Designing a nanobody against a ribonuclease P protein

This site asks a binder to handle two kinds of chemistry at once. Part of it is rich in arginine, which offers partners for acidic groups but repels other positive charges. Much of the rest is loop, where small residues leave backbone groups exposed and hydrogen bonds demand precise placement. The target is the protein component of ribonuclease P from an unclassified Verrucomicrobiota bacterium, and the binder is a nanobody. All structures here are predicted, and all effects on binding are computed from them rather than measured.

Target sequence: MIGDPGAVESRGSAARPDIGLPRARRLTRTSGFQEAYGQGRKFVGRYMVLFLRNGPDAALRLGVVTSRKVGGAVARNRARRRIREVFRHARPDLTGAEDVVLVARAARREPSLDELRADFLALADRAGLRSATP

Starting nanobody: QVKLQESGGGLVQPGESLTLSCAVSVRISDFHSVGWYRQAPGKQREMVASINRRGFTKYLDSVKGRFTVSRDNTKNTVKLQMNSLKPEDTAIYYCNALDVRDDWSPKYWGQGTQVTVSS

This is the structural model for those sequences.
């Protein structure tokens, strides 16, 4: 077994600080959310609203929005995590490259992950993110 | 380094067909999707067709029924069959690969091939 003396920093470091923090930039980039809202491609579900954002730089990126109608900070953070989890599992099977903004809706009770998944997939079908024909 | 190389562009008359091909230097199954964009003079680059790893496709509305995207994972090629070509299809066509595993710079591009449809 041979050691790797040159592996101290081989990849990514220079490229990463480079273009900033993608998750933080996506969550804080008002222009991306404003583009989605302005393009008018809106689909309303039981637990979330889906907006599409098209553009040459679109790359199936996700923004998640919550409001105080969802609850306090803990409730909002949990809602974001659950919606991100649903999207992350679905993302490999989505079609096209449009970015997605999901706005959490307030609900009387917390939906199950299966309920969120079903709601998202129905929205994705209506939005053309899942092609019926392979 | 990921390299995408288009071929098959050219000058054709309206109603004719062309097949574009894209050779990819890595396994195309490693990407979420592969496909084709085009850019006409003075316009933004737009997605024409894509096909994801499960074989599901998405098309620009104006090309549906006329264009077909396909891929060959064994040959690492992506093809675009363009039938019933119209002058409005005139553009530089770019092969594209989307890698959703990284939020940084997930798209890879070829250099483009010119398609010109004239009477």
């Amino acid at each position: 077994m041979i050691g790797d003396p040159g592996a101290v920093e081989s990849r990514g470091s220079a490229a990463r600080p480079d273009i900033g923090l993608p998750r933080a930039r996506r969550l804080t980039r008002t222009s991306g959310f404003q583009e989605a809202y302005g393009q008018g491609r809106k689909f309303v579900g039981r637990y979330m609203v889906l907006f599409l954002r098209n553009g040459p730089d679109a790359a199936l990126r996700l923004g998640v929005v919550t409001s105080r109608k969802v609850g306090g900070a803990v409730a909002r953070n949990r809602a974001r995590r659950r919606i991100r989890e649903v999207f992350r599992h679905a993302r490999p099977d989505l079609t096209g490259a449009e970015d997605v903004v999901l706005v959490a809706r307030a609900a009387r009770r917390e939906p199950s992950l299966d309920e969120l998944r079903a709601d998202f997939l129905a929205l994705a079908d209506r939005a053309g993110l899942r092609s019926a024909t392979p | 380094q990921v390299k995408l190389q288009e071929s098959g562009g050219g000058l054709v008359q309206p109603g004719e067909s062309l097949t574009l091909s894209c050779a990819v230097s890595v396994r195309i199954s490693d990407f979420h999707s592969v496909g084709w964009y085009r850019q006409a003079p003075g316009k933004q680059r737009e997605m024409v067709a894509s096909i994801n790893r499960r074989g599901f496709t998405k098309y620009l509305d104006s090309v549906k029924g006329r264009f077909t995207v396909s891929r060959d994972n064994t040959k690492n090629t992506v093809k675009l069959q363009m039938n019933s070509l119209k002058p409005e299809d005139t553009a530089i066509y770019y092969c594209n690969a989307l890698d959703v595993r990284d939020d940084w710079s997930p798209k890879y591009w070829g250099q483009g091939t010119q398609v010109t449809v004239s009477s």

Residues are numbered sequentially along each chain, not by an antibody scheme. Every substitution is in the binder, and each design is compared with its parent, the best design so far.

1. S50K is predicted to be strongly unfavorable for binding. In the parent, this CDR2 serine hydrogen-bonds to the backbone of target G96. The variant has no reliable pose, but a long, charged lysine plausibly fits badly so close to the target's main chain.

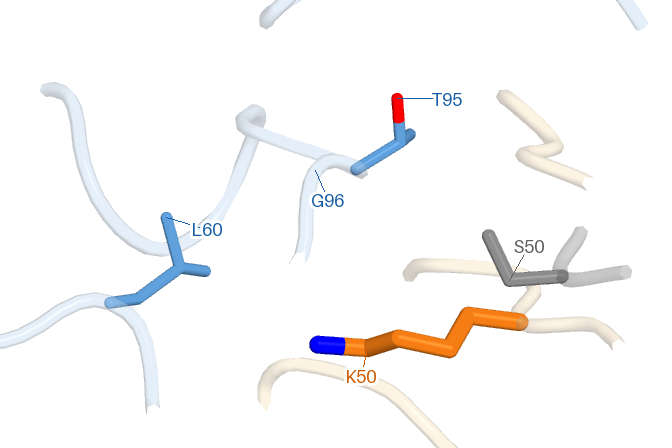
S50K near target L60, T95 and G96, with the old side chain gray, the new one orange and target residues blue. In every panel, a dashed line is a polar contact in that particular model; the text follows the consensus of the predictions, so the two can differ.

2. With H32I, the binder is expected to bind far less tightly. H32 in CDR1 rests against target L60 and P92 and hydrogen-bonds to the backbone of R91, P92 and L94. Isoleucine's side chain cannot form such bonds, which may be why no dependable complex emerges.

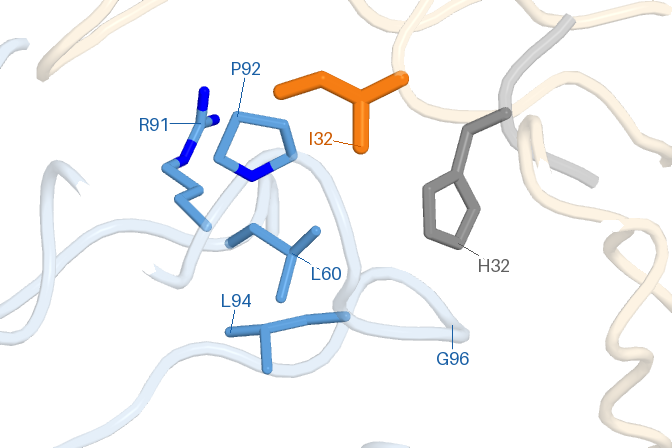
H32I beside target L60, R91, P92 and L94.

3. The F56V variant is modelled as binding the target much worse. The CDR2 phenylalanine lies against target S131 and P134, near the end of that chain. Short, branched valine may lack the reach, although the pose is too uncertain to tell.

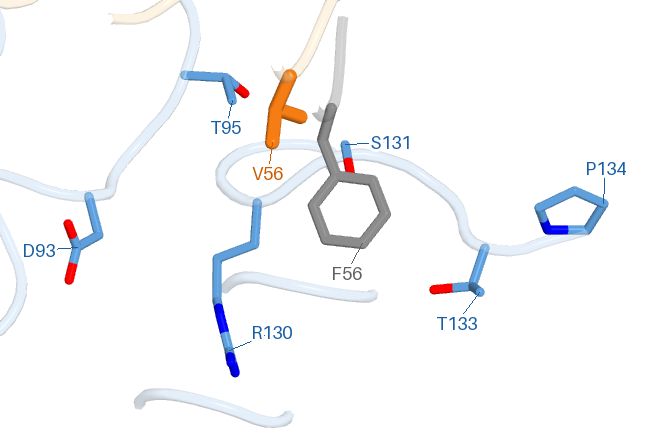
F56V with target S131, T133 and P134.

4. Together, F56R, K58Y and W104R are predicted to be strongly unfavorable. In a shifted pose, binder R56 contacts target T95 but sits near the like charge of R130. Binder Y58 keeps contact with target G96, yet loses lysine's salt bridge to E98 and hydrogen bond to the G128 backbone. In CDR3, W104 has no steady contact, and its replacement only grazes target A24 and R25. The charge changes look costly, but none is tested alone.

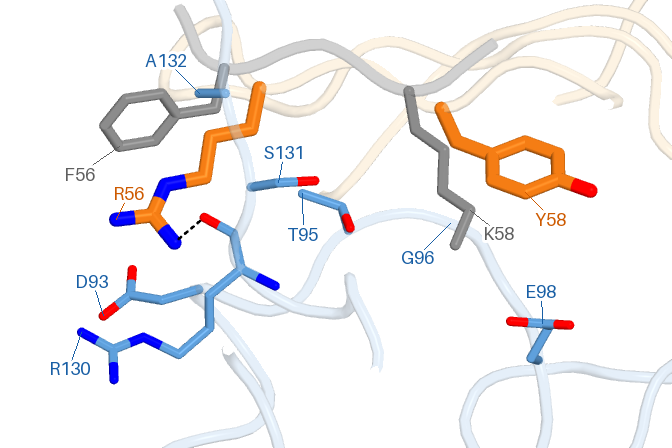
F56R and K58Y with target T95, G96, E98 and R130.

5. With V100D, binding is expected to be far weaker. V100 in CDR3 packs against target R91 and hydrogen-bonds to it through its own backbone. An acid beside an arginine looks attractive, yet the model finds no convincing pose. Valine's nonpolar contact may matter more here than charge pairing.

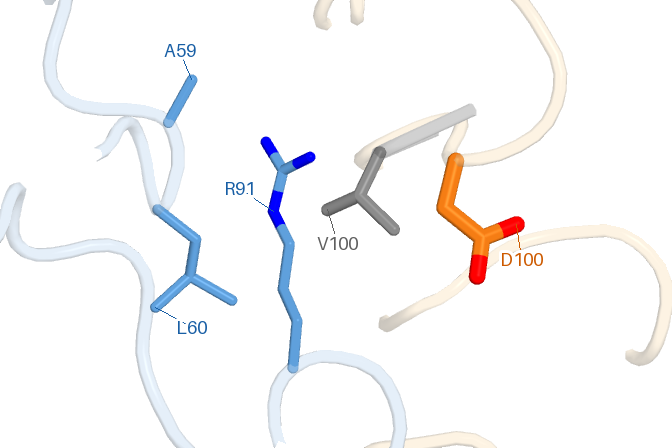
V100D, overlaid on the parent's pose, near target A59, L60 and R91.

6. The K107N variant is predicted to bind much worse. The CDR3 lysine hydrogen-bonds to the backbone of target P56 and A58. Asparagine can also donate hydrogen bonds, but is uncharged and probably too short to stand in. Its placement remains unresolved.

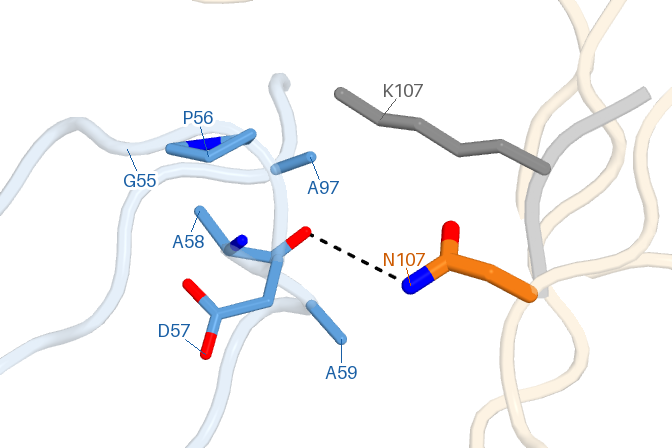
K107N near target P56 and A58.

7. S50F is computed to be strongly unfavorable, and yields no trustworthy complex. Like lysine, phenylalanine replaces the small hydroxyl that bonds to target G96 with something much larger. Two such different side chains faring alike suggests limited room.

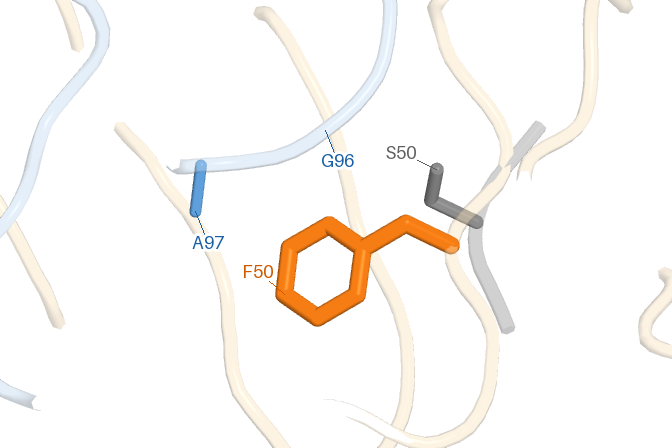
S50F beside target G96 and A97.

8. With N52T, R54L and T57F in CDR2, the binder is expected to bind far less tightly. In the parent, N52 hydrogen-bonds to the backbone of target D93 and L94, R54 forms a salt bridge with target D93, and T57 only brushes the surface. Leucine cannot keep that bridge, but with three changes and no settled pose, the cause stays open.

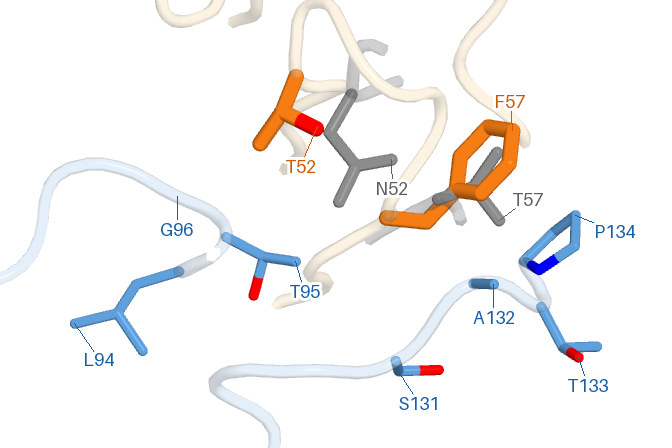
T57F and N52T with target L94, T95, S131 and T133.

9. The P106F variant is predicted to bind the target better. The CDR3 proline contacts target A59, whereas phenylalanine lies against L21 in a shifted pose. Binder R54 gains contact with target P92, and the backbone of binder R101 bonds to target R91, though R101 also nears the like charge of R16. Binder N52 loses its bond to target D93, and binder D103 leaves target P22. A larger nonpolar surface and a backbone freed from proline may both help. This design becomes the parent.

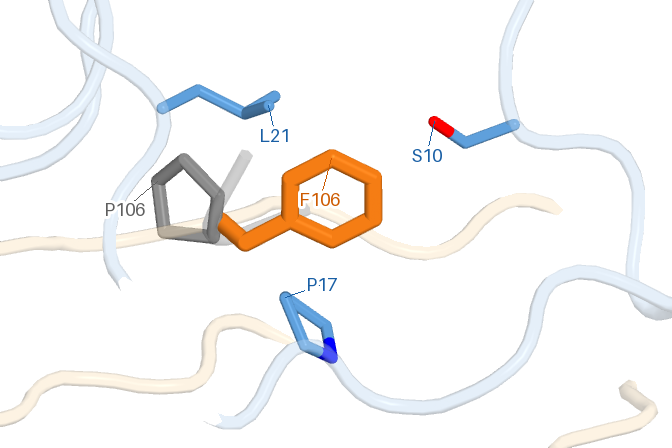
P106F near target P17 and L21, with the old binder overlaid on the new pose.

10. Combining D102Q, D103E and S105L is predicted to be strongly unfavorable. The parent's two CDR3 aspartates make little contact, while S105 touches target A59 and hydrogen-bonds to its backbone. Leucine adds bulk and removes the hydroxyl, but without a credible pose its share of the loss is unknown.

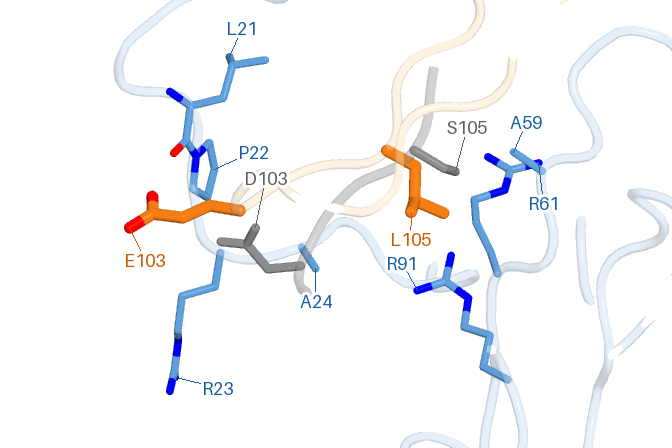
S105L and D103E with target P22, A24, A59 and R61.

11. With R54F, D99V and S105A, much weaker binding is expected. These remove two of the parent's salt bridges, from binder R54 to target D93 and from binder D99 to target R16, along with the serine hydroxyl near target A59. Any of these losses could matter, and the variant cannot be placed reliably.

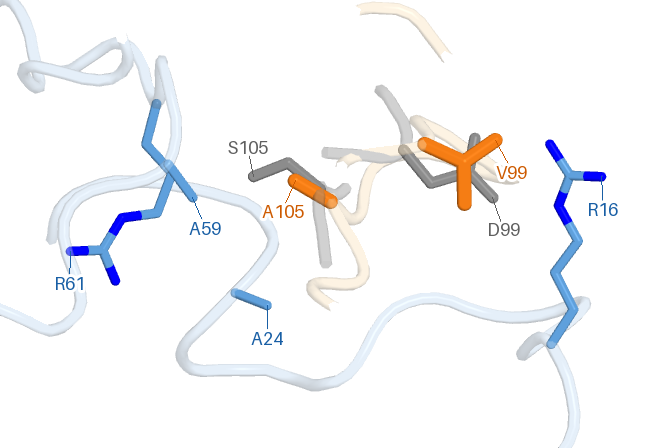
S105A and D99V, overlaid on the parent's pose, near target R16 and A59.

12. The D99S, S105Y and Y108D variant is modelled as binding much worse, again with an uncertain pose. It gives up the acid paired with target R16 and the ring resting on target P17, and puts a large side chain where serine meets target A59. Their effects cannot be separated.

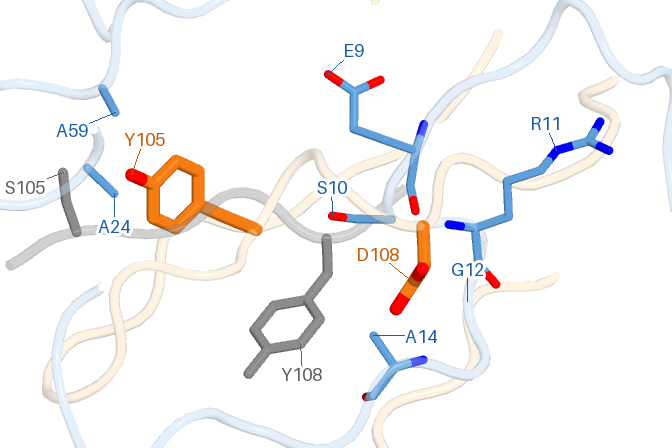
S105Y and Y108D, overlaid on the parent's pose, with target R11, A24 and A59.

13. S105G is predicted to be favorable for binding. Serine's contacts with target A59 give way to a backbone-to-backbone hydrogen bond with target R25. As the pose shifts, binder D103 forms a similar bond with target L62, binder L98 gains contact with A97, and binder H32 moves its packing from P92 to R91. Binder K58 loses contact with target G96, while binder R101 moves clear of R16. Glycine's small size and flexibility probably let CDR3 lie closer along the target's main chain. S105G is carried forward with P106F.

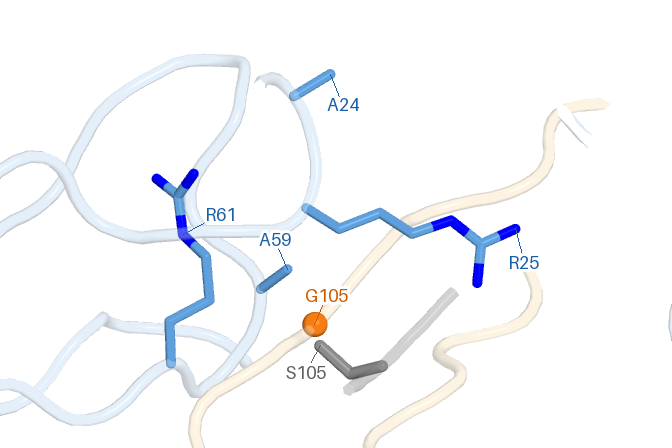
S105G with target A24, R25, A59 and R61.

14. With D103F, the binder is expected to bind far less tightly. In this parent, D103 forms salt bridges with target R84 and R88, besides packing against L62 and bonding to its backbone. Phenylalanine instead lies against target G3, D4, P5 and R88, with a backbone bond to R91, and the pose moves. The new packing apparently cannot replace an acid paired with arginines.

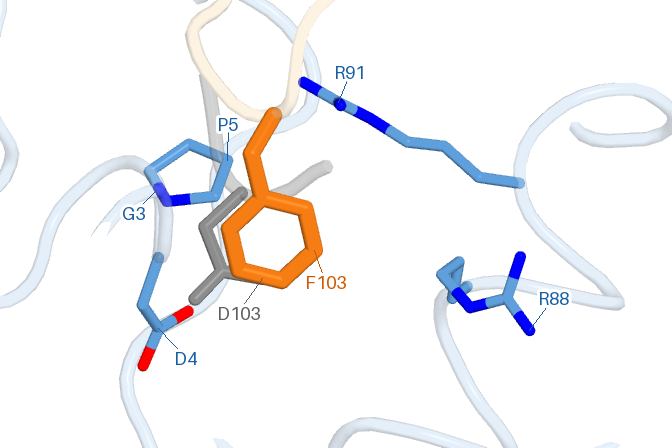
D103F near target P5, R88 and R91, with the old binder overlaid on the new pose.

15. The F56K variant is predicted to bind about as well as the parent, which is retained. Phenylalanine here contacts target T133 and P134, while lysine only skims D93 and T95 in a shifted pose. The ring therefore seems dispensable in this parent. The contacts do not explain why valine fared so differently in the starting design.

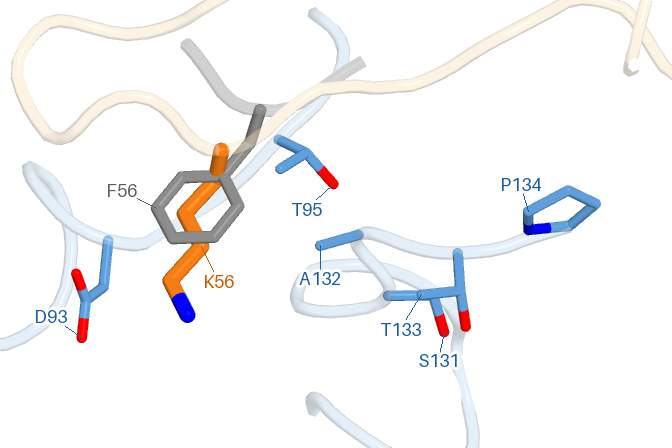
F56K with target D93, T95, T133 and P134.

16. K107R is computed to be strongly unfavorable. Arginine keeps the hydrogen bond to the backbone of target A58 but loses the one to P56. The pose shifts, and despite some new packing elsewhere, binder N52 and R54 both lose contacts with target P92. Taken with asparagine, this suggests that lysine's geometry matters and positive charge alone is insufficient.

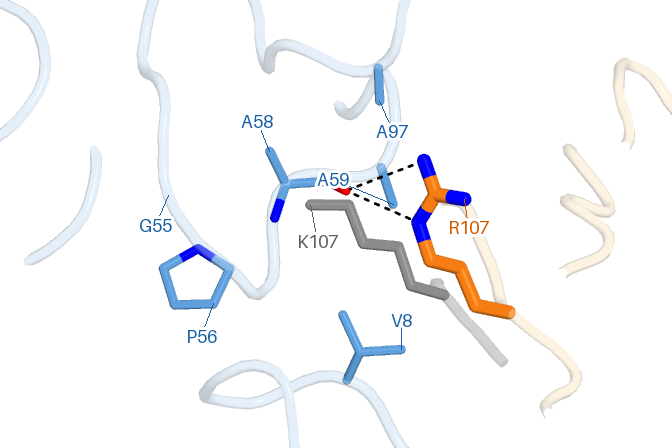
K107R near target P56, A58 and A59.

17. With K58R, R101S and D102Y, the binder is expected to bind more tightly. In a shifted pose, binder R58 keeps lysine's contacts with target T95 and G128, and adds hydrogen bonds to T95, packing on G96 and a salt bridge with E98. Binder Y102 keeps its backbone bond to target R91 and adds packing on R88. Position 101 gives up target P5 and only brushes R91. Arginine's multiple donors and tyrosine's broad face are plausible contributors, but neither is isolated. All three enter the parent.

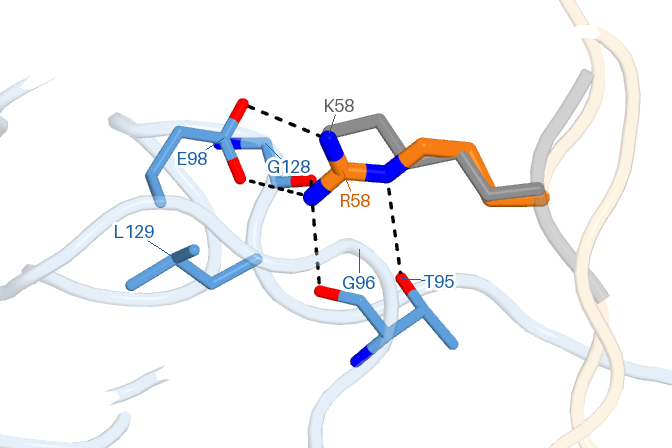
K58R with target T95, G96, E98 and G128.

18. The G105N variant is predicted to bind much worse. Asparagine hydrogen-bonds to the backbone of target A59 and L60 and contacts A59 and R61, but glycine's bond with R25 disappears. The pose shifts, and binder R58 loses its hydrogen bonds to target T95 and approaches the like charge of R41. New local contacts seem to come at the expense of the wider fit.

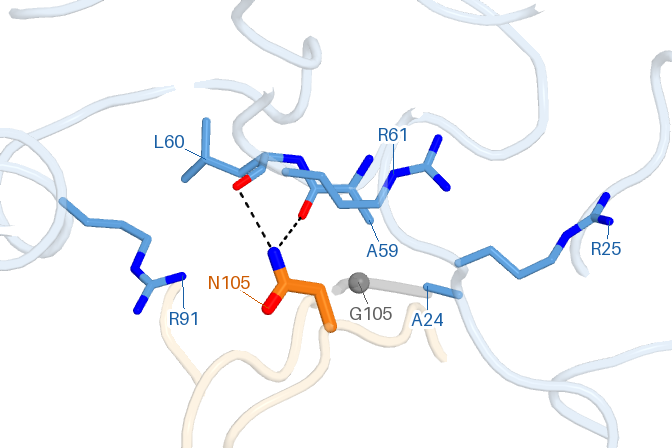
G105N with target R25, A59, L60 and R61.

The best design overall is design 17, carrying K58R, R101S, D102Y, S105G and P106F. Its modelled interface is confident, and it is predicted to bind far better than the starting nanobody.

Final sequence: QVKLQESGGGLVQPGESLTLSCAVSVRISDFHSVGWYRQAPGKQREMVASINRRGFTRYLDSVKGRFTVSRDNTKNTVKLQMNSLKPEDTAIYYCNALDVSYDWGFKYWGQGTQVTVSS

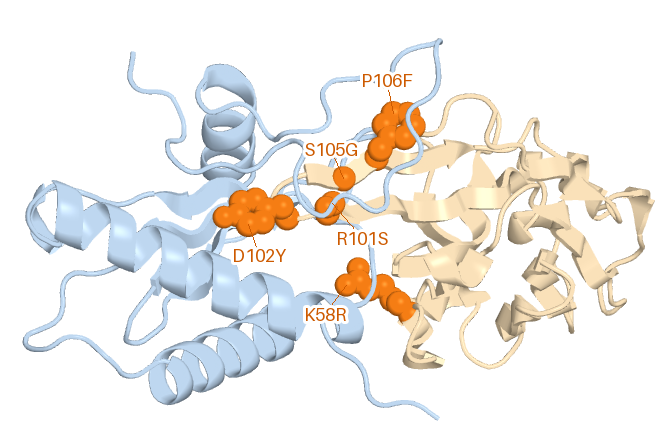
The final complex, with the target pale blue, the binder pale orange and side chains that differ from the start as orange spheres.

The predictions favor a binder that hydrogen-bonds to this target's exposed backbone. Binder H32 and N52 do so along the stretch from target R91 to L94, and K107 does so at A58. Charges are favored where they have partners: binder D103 with target R84, R54 with D93, and R58 with E98, though the last two are never tested alone.

Target arginines also serve as packing surfaces. The models favor nonpolar V100 against R91 and place binder Y102 against R88, with W104 and F106 against R25. Between those two rings, they favor glycine at 105, whose backbone pairs with that of R25.

The predictions argue against large side chains at binder position 50, isoleucine at 32, aspartate at 100, phenylalanine at 103, asparagine at 105, and either asparagine or arginine at 107. Position 56 tolerates lysine in a later parent, but valine there is disfavored in the starting design.